Nanobody mutations against a DHH family phosphoesterase

The target is a DHH family phosphoesterase from Bacillaceae.

Target sequence: LAVSVNIAKFKGELLSSLEPRESGLAVFKLPKELLNEYGVSADETHTFVGIAGDIKGIHAWVFFVEEEDVIRVRLRSKGPVINEVAAQFNGGGHPMASGAKVYSWDEADQLIESLDQVCREFEG

Starting nanobody, numbered sequentially along its chain: QVQLVESGGGLVQPGRSLRLSCAASGYTGKIDTVAWYRQAPGKQRELVASIYGESSLYYADSVKGRFTISRDNGKNTVYLQMNSLKPEDTAVYYCNVDALDYWGQGTQVTVSS

Modelled complex:
Amino acid sequence: LAVSVNIAKFKGELLSSLEPRESGLAVFKLPKELLNEYGVSADETHTFVGIAGDIKGIHAWVFFVEEEDVIRVRLRSKGPVINEVAAQFNGGGHPMASGAKVYSWDEADQLIESLDQVCREFEG
Amino acid sequence: QVQLVESGGGLVQPGRSLRLSCAASGYTGKIDTVAWYRQAPGKQRELVASIYGESSLYYADSVKGRFTISRDNGKNTVYLQMNSLKPEDTAVYYCNVDALDYWGQGTQVTVSS
Repeated sequence: LAVSVNIAKFKGELLSSLEPRESGLAVFKLPKELLNEYGVSADETHTFVGIAGDIKGIHAWVFFVEEEDVIRVRLRSKGPVINEVAAQFNGGGHPMASGAKVYSWDEADQLIESLDQVCREFEG
Repeated sequence: QVQLVESGGGLVQPGRSLRLSCAASGYTGKIDTVAWYRQAPGKQRELVASIYGESSLYYADSVKGRFTISRDNGKNTVYLQMNSLKPEDTAVYYCNVDALDYWGQGTQVTVSS
């Protein structure tokens, strides 16, 4: 599917600021201000949830998308089983692709640390 | 807006088969994950089967070997073939895409002797 120019620019911003952890975890935080700057709605972020899937060295990645009263979380993996982490944070799903919800950026950081641990323990 | 419409449920005897269909519309972009969930009265919704990407399959232990999830390539249609149905499979079945927090009305499956 073709993407609009603003989506393409947004993906470029996300990739250019990417700092993968040594565990192989990539984290994408998308606060409202960033979404608004690029004219991207929270719903549209689904179109590029796979953005890190072909990057060497990344085992799993997570999107935090800020909405009105919740931060919606999308977890993806190429190896580590991540759906148990999602279940700890009001979510669940497929072992390699799950959703969750957090209600503050502090809670997002807790999810990141749990997911980082899963990635560190992974032998892929 | 995203719409999920499940169909194919019904009342069947134990040991019989049903095939569920789900049409997803209003979704922009490629669907990366498709899934079937079920919810029995008084219980939490549980994941039954899922496909991630092209071929990563998941099945709950209670349905392995009896249920098969599939999708049309390049289309937004998801299927669940349910063989050797048991009374324990009685539930409302829901499809889901990309782990979205959107749910349709589901389709009732009742397995009764």

All structures here are models, so every effect on binding is a prediction rather than a measurement.

1. Q: What does D98E+D101Y do to the starting nanobody? A: It is predicted to boost binding, and this mutant becomes the parent. In CDR3, Asp98 only grazes target Arg74, whereas the longer Glu98 forms salt bridges with Arg74 and Arg76. Replacing Asp101 sacrifices salt bridges to target Arg72 and Lys101, but the tyrosine hydrogen-bonds to target Glu67 and lies against Arg72 and Arg74. Either mutation could account for the gain.

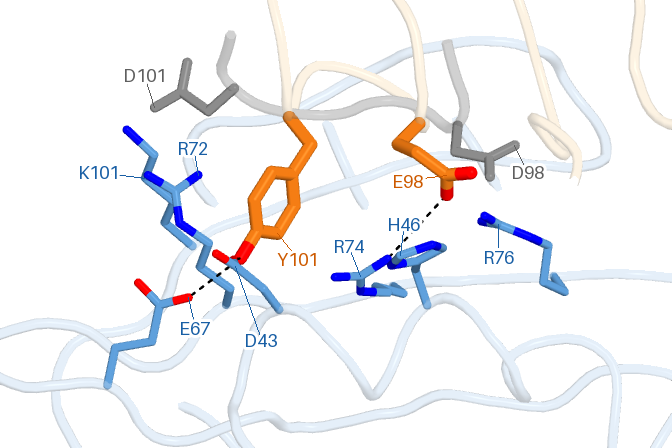
D98E+D101Y near target Glu67, Arg72, Arg74 and Arg76, with old side chains gray, new ones orange and target residues blue. The close-ups each come from a single predicted structure, whose polar contacts are dashed; a bond that most other predictions lack is treated as absent in the text.

2. Q: How does the new parent respond to D32S+Y101V? A: Computed binding goes down, so the parent stays. In CDR1, neutral Ser32 cannot keep Asp32's salt bridge to target Arg76. Val101 still meets target Arg74 but loses Glu67 and Arg72, and a backbone hydrogen bond between binder Ala99 and target Gly99 disappears. Both mutations may contribute.

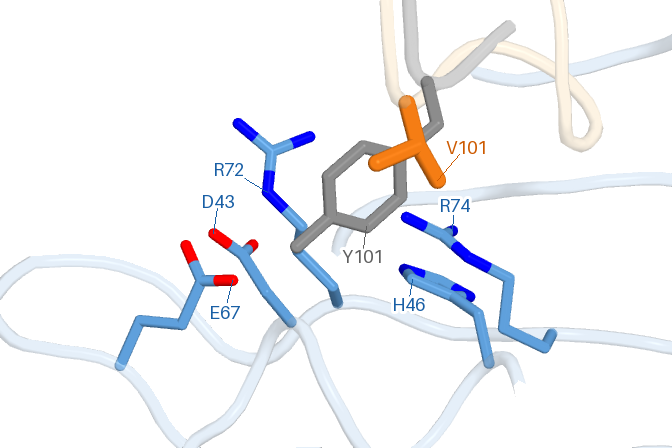
Y101V beside target Glu67, Arg72 and Arg74.

3. Q: What about L57F, in CDR2? A: Predicted binding is about the same, and Leu57 stays. Leucine and phenylalanine both merely brush target His94, so the ring apparently finds nothing more to engage.

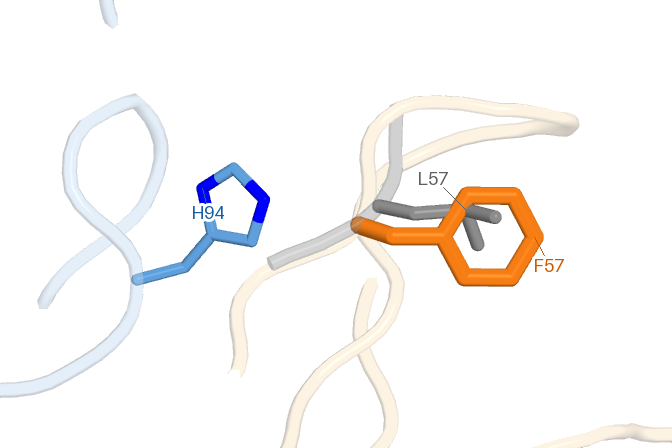
L57F with target His94.

4. Q: And L57Y+Y102R? A: This mutant is a poorer predicted binder and is dropped. Tyr57, like leucine, hardly reaches target His94. In CDR3, Tyr102's faint contact with target Asp43 gives way to an arginine with no stable partner, while binder Thr28 loses its backbone hydrogen bond to target His46. Added positive charge may suit this basic site poorly, but that effect is not isolated.

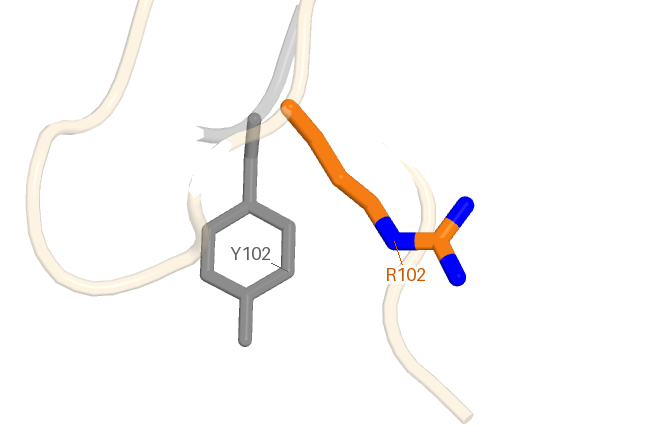
Y102R, with the old binder laid onto the new pose and no target residue close enough to draw.

5. Q: Does moving a side-chain branch with L100I matter? A: Computed binding goes up, and the mutation is carried forward. This CDR3 leucine rests against target Gly91 and Gly92; isoleucine also covers target Gly99, Ala100 and Lys101. Binder Tyr101 gains a hydrogen bond to the backbone of target Ala100. The broader fit seems to outweigh two losses: Tyr101's contact with target Arg74, and binder Ala99's backbone bond to target Gly99.

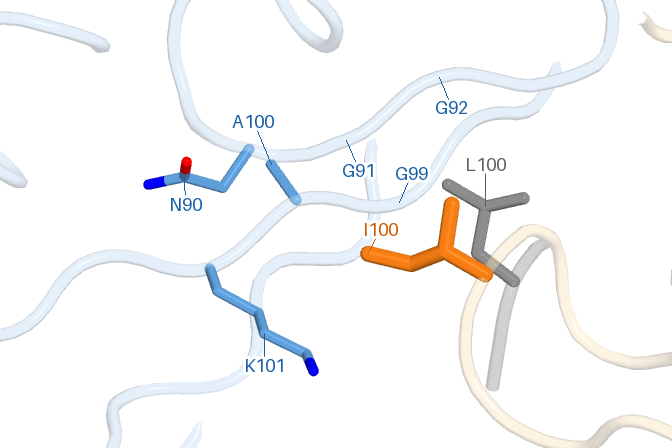
L100I among target Gly91, Gly92, Gly99, Ala100 and Lys101.

6. Q: What follows from Y52D, in CDR2? A: It is predicted to diminish binding sharply, and Tyr52 stays. The tyrosine nestles against target Arg76, His94, Met96 and Ala97. The mutant cannot be placed reliably on the target, so its contacts are unknown. A short, charged side chain probably cannot replace the ring's broad surface, even with an arginine nearby.

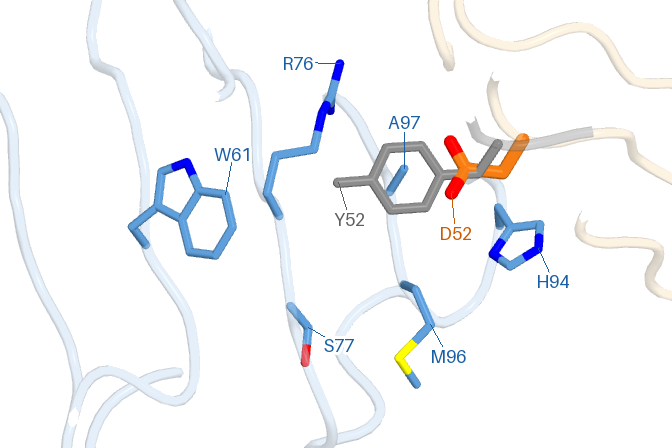
Y52D with target Arg76, His94, Met96 and Ala97.

7. Q: How does T28Y+S56Q fare? A: It makes a better predicted binder, which becomes the parent. In CDR1, Thr28's backbone hydrogen bond to target His46 is exchanged for a tyrosine leaning on target Thr47. In CDR2, Gln56 keeps serine's backbone hydrogen bond to target His94 but loses the additional bond to that residue. The new aromatic contact may explain the gain, though neither mutation is tested alone.

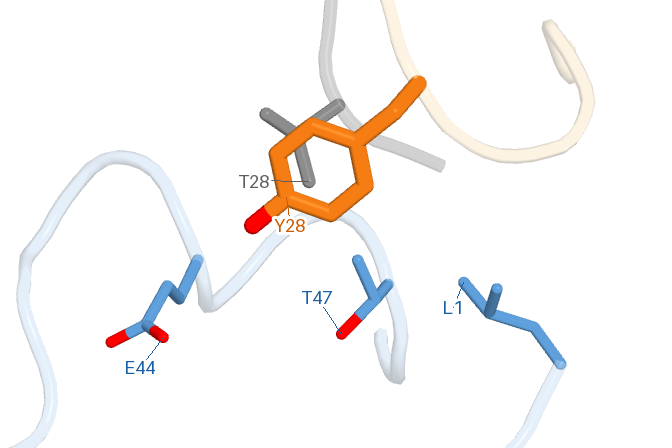
T28Y near target Leu1, Glu44 and Thr47.

8. Q: What happens with Y58L? A: Computed binding falls, and the parent keeps Tyr58. Both side chains meet target Pro95 from CDR2, but aromatic rings stack particularly well on proline, which may be what leucine lacks. Binder Tyr27 also loses its hydrogen bond to target His46, and binder Ser50 its contact with target His94.

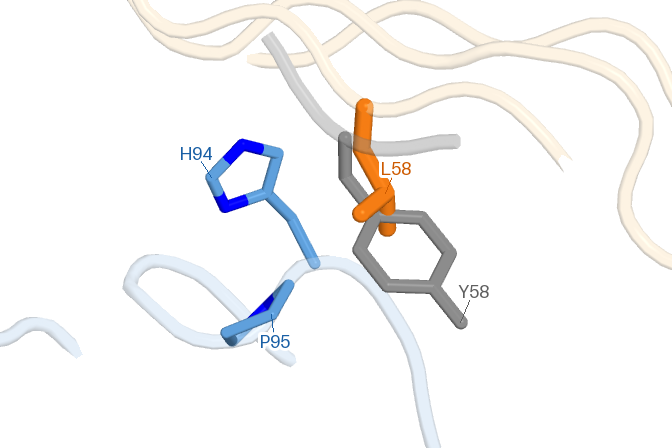
Y58L beside target His94 and Pro95.

9. Q: What if two tyrosines change together, in Y58F+Y101L? A: The result is a far poorer predicted binder, and neither mutation is kept. Phe58 preserves the contact with target Pro95. Leu101 still meets target Arg72, but lacks tyrosine's contact with target Lys101 and its hydrogen bonds to the target backbone at Val73 and Ala100. That points toward position 101, although the missing hydroxyl at 58 could also matter.

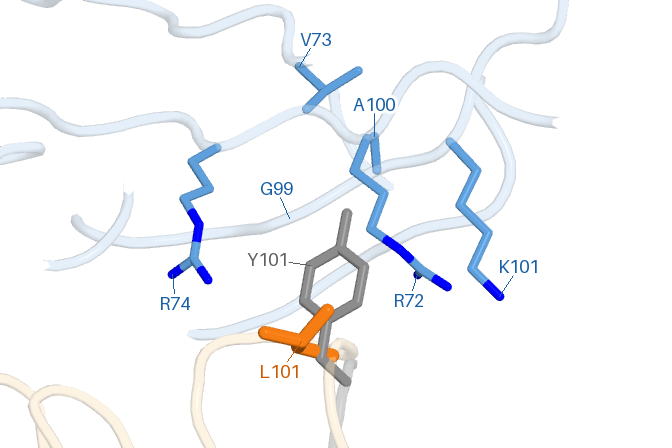
Y101L with target Arg72, Val73, Ala100 and Lys101.

10. Q: Where does the CDR2 pair I51T+Y52F lead? A: It is predicted to diminish binding, so the parent stands. Either residue at 51 only skims target His94, Phe52 retains all of tyrosine's partners, and binder Tyr28 even gains contact with target His46. These contacts do not explain the decline.

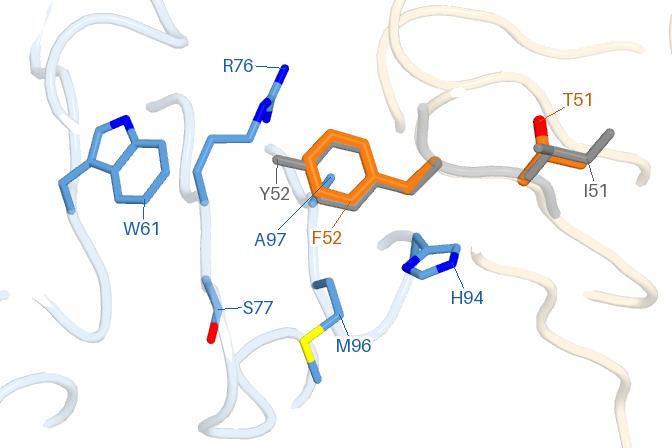
I51T+Y52F near target Arg76, His94, Met96 and Ala97.

11. Q: What is the effect of Y58Q? A: Computed binding goes down steeply, and the mutant is set aside. Glutamine still reaches target Pro95, but binder Ser50 again loses target His94. A flexible, polar amide is presumably a weaker partner for proline than either tyrosine or leucine.

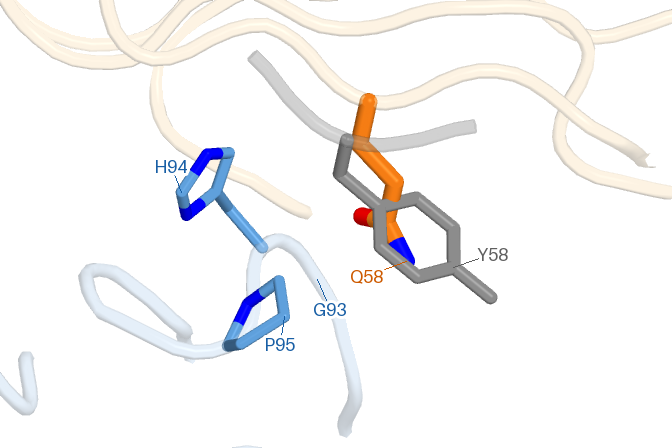
Y58Q beside target Gly93, His94 and Pro95.

12. Q: How does CDR3 take A99T+I100D? A: The pair is predicted to diminish binding greatly and is discarded. Thr99 keeps alanine's contact with target Ser98, adding target Ala97 and a hydrogen bond to the Gly99 backbone. Asp100, however, trades isoleucine's close fit for glancing contacts with target Asn90, Gly91 and Gly99, and binder Tyr101 loses its bonds to the target backbone. Burying a charge against these glycines is probably costly.

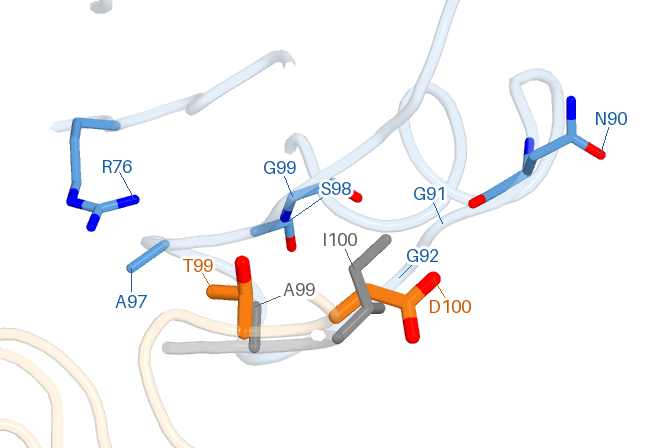
A99T+I100D among target Asn90, Gly91, Ala97, Ser98 and Gly99.

13. Q: What comes of T33V+E98D, which restores the original residue at 98? A: Computed binding rises, making this mutant the parent. In CDR1, Thr33 lightly touches target Arg76, His94 and Ala97, while the similarly sized but nonpolar valine settles against Ala97. Glu98 by now forms a salt bridge only with target Arg74; Asp98 engages Arg76 too. Each acid has appeared in a favorable pair, so neither is shown to be inherently superior.

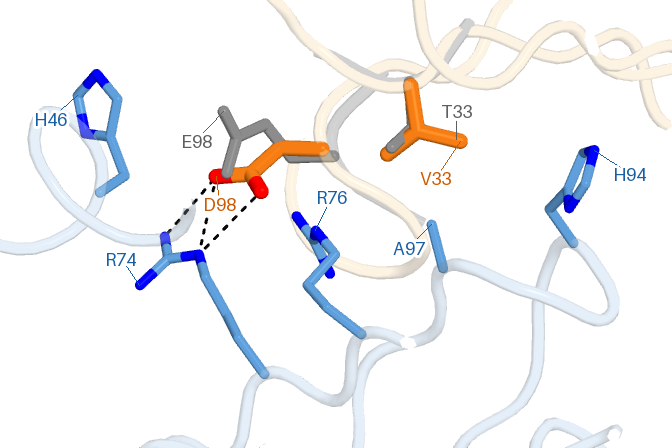
T33V+E98D with target Arg74, Arg76, His94 and Ala97.

14. Q: What do two serines, Y58S+I100S, produce? A: A poorer predicted binder, which is not kept. Ser58 still contacts target Pro95, though it has less surface to offer. Ser100 hydrogen-bonds to the backbone of target Gly92 and rests against Gly99, but covers less than isoleucine. Binder Tyr101 again loses its bonds to target Val73 and Ala100, suggesting that Ile100 helps position its neighbor.

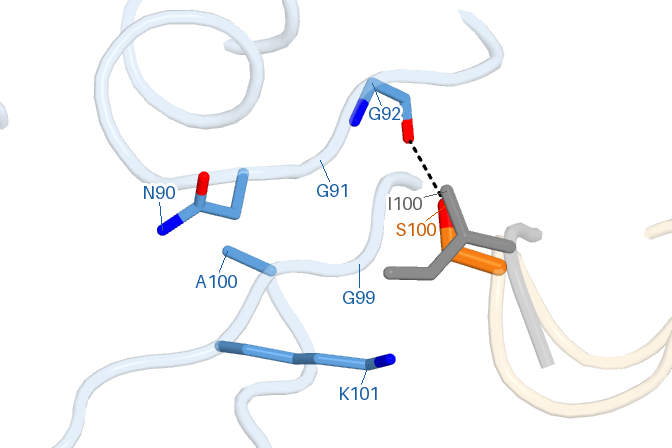
I100S near target Gly92, Gly99 and Ala100.

15. Q: Does adding a hydroxyl through A99S matter? A: Computed binding is essentially level, and Ala99 remains. Serine keeps the contact with target Ser98 and hydrogen-bonds to the backbone of target Ala97, while binder Tyr28 picks up target Glu44. The new bond may only repay the cost of taking the hydroxyl out of water.

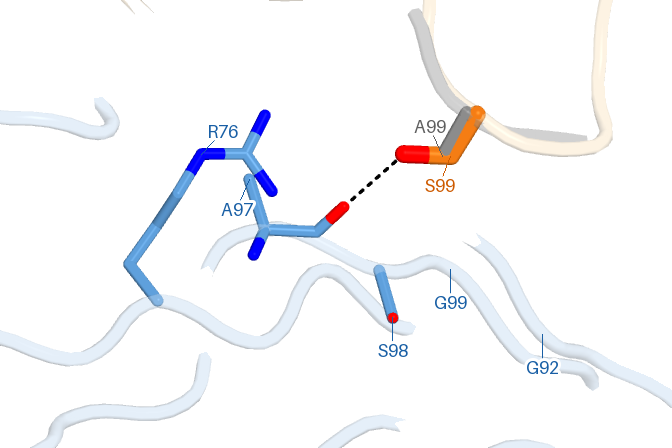
A99S beside target Ala97 and Ser98.

16. Q: How does D32Y+Y102E compare with the parent? A: It is a much poorer predicted binder, and the parent is retained. Tyr32 forfeits the salt bridge to target Arg76 and finds no lasting contact. Position 102 merely shifts from brushing target Arg72 to brushing Lys101. Binder Ile100 also slips off target Gly91, Gly92 and Lys101. New contacts, from binder Tyr28 to target Glu44 and binder Tyr37 to the target Gly93 backbone, evidently do not compensate.

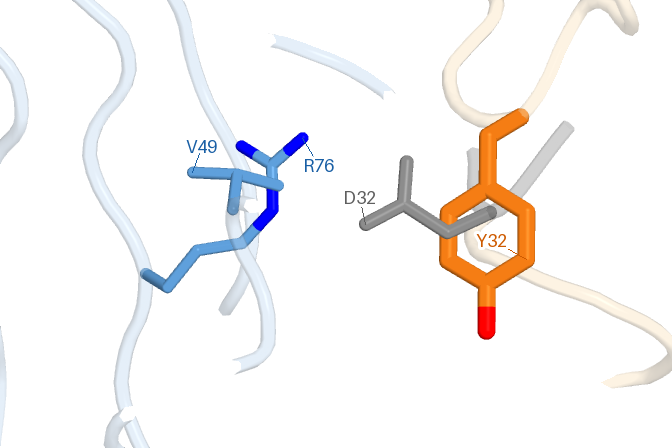
D32Y with target Val49 and Arg76.

The best design is mutant 13, a far better predicted binder than the start. It carries T28Y+T33V+S56Q+L100I+D101Y, with position 98 back at aspartate.

Final sequence: QVQLVESGGGLVQPGRSLRLSCAASGYYGKIDVVAWYRQAPGKQRELVASIYGESQLYYADSVKGRFTISRDNGKNTVYLQMNSLKPEDTAVYYCNVDAIYYWGQGTQVTVSS

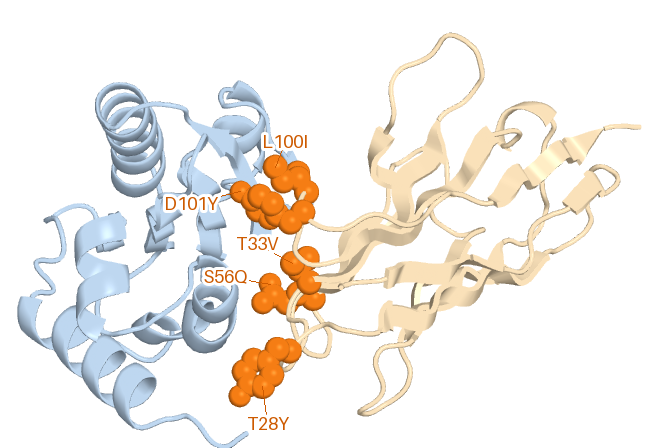
The final complex, with the target pale blue, the binder pale orange and side chains that differ from the start as orange spheres.

What, then, does this target want from a binder? The predictions favor acids facing its arginines: in the confidently modelled final interface, Asp32 pairs with target Arg76, and Asp98 with Arg74 and Arg76. They favor tyrosines around the target's His94–Met96 loop, with Tyr52 spanning several residues and Tyr58 against Pro95. In CDR3, they favor nonpolar Ile100 over the target's glycines, next to Tyr101, which lies along target Arg72 and hydrogen-bonds to the target backbone. Tyr28, now against target Leu1 with a backbone bond to His46, belongs to a favorable combination, as do Val33 and Gln56, but their separate contributions are unknown.

The predictions argue against replacing the binder's tyrosines at 52, 58 and 101, making position 100 polar or charged, or removing the acid at 32, although several of these lessons rest on paired mutations. The single changes at 57 and 99 make little predicted difference, and an extra hydrogen bond need not raise computed binding, especially when close packing is lost alongside it.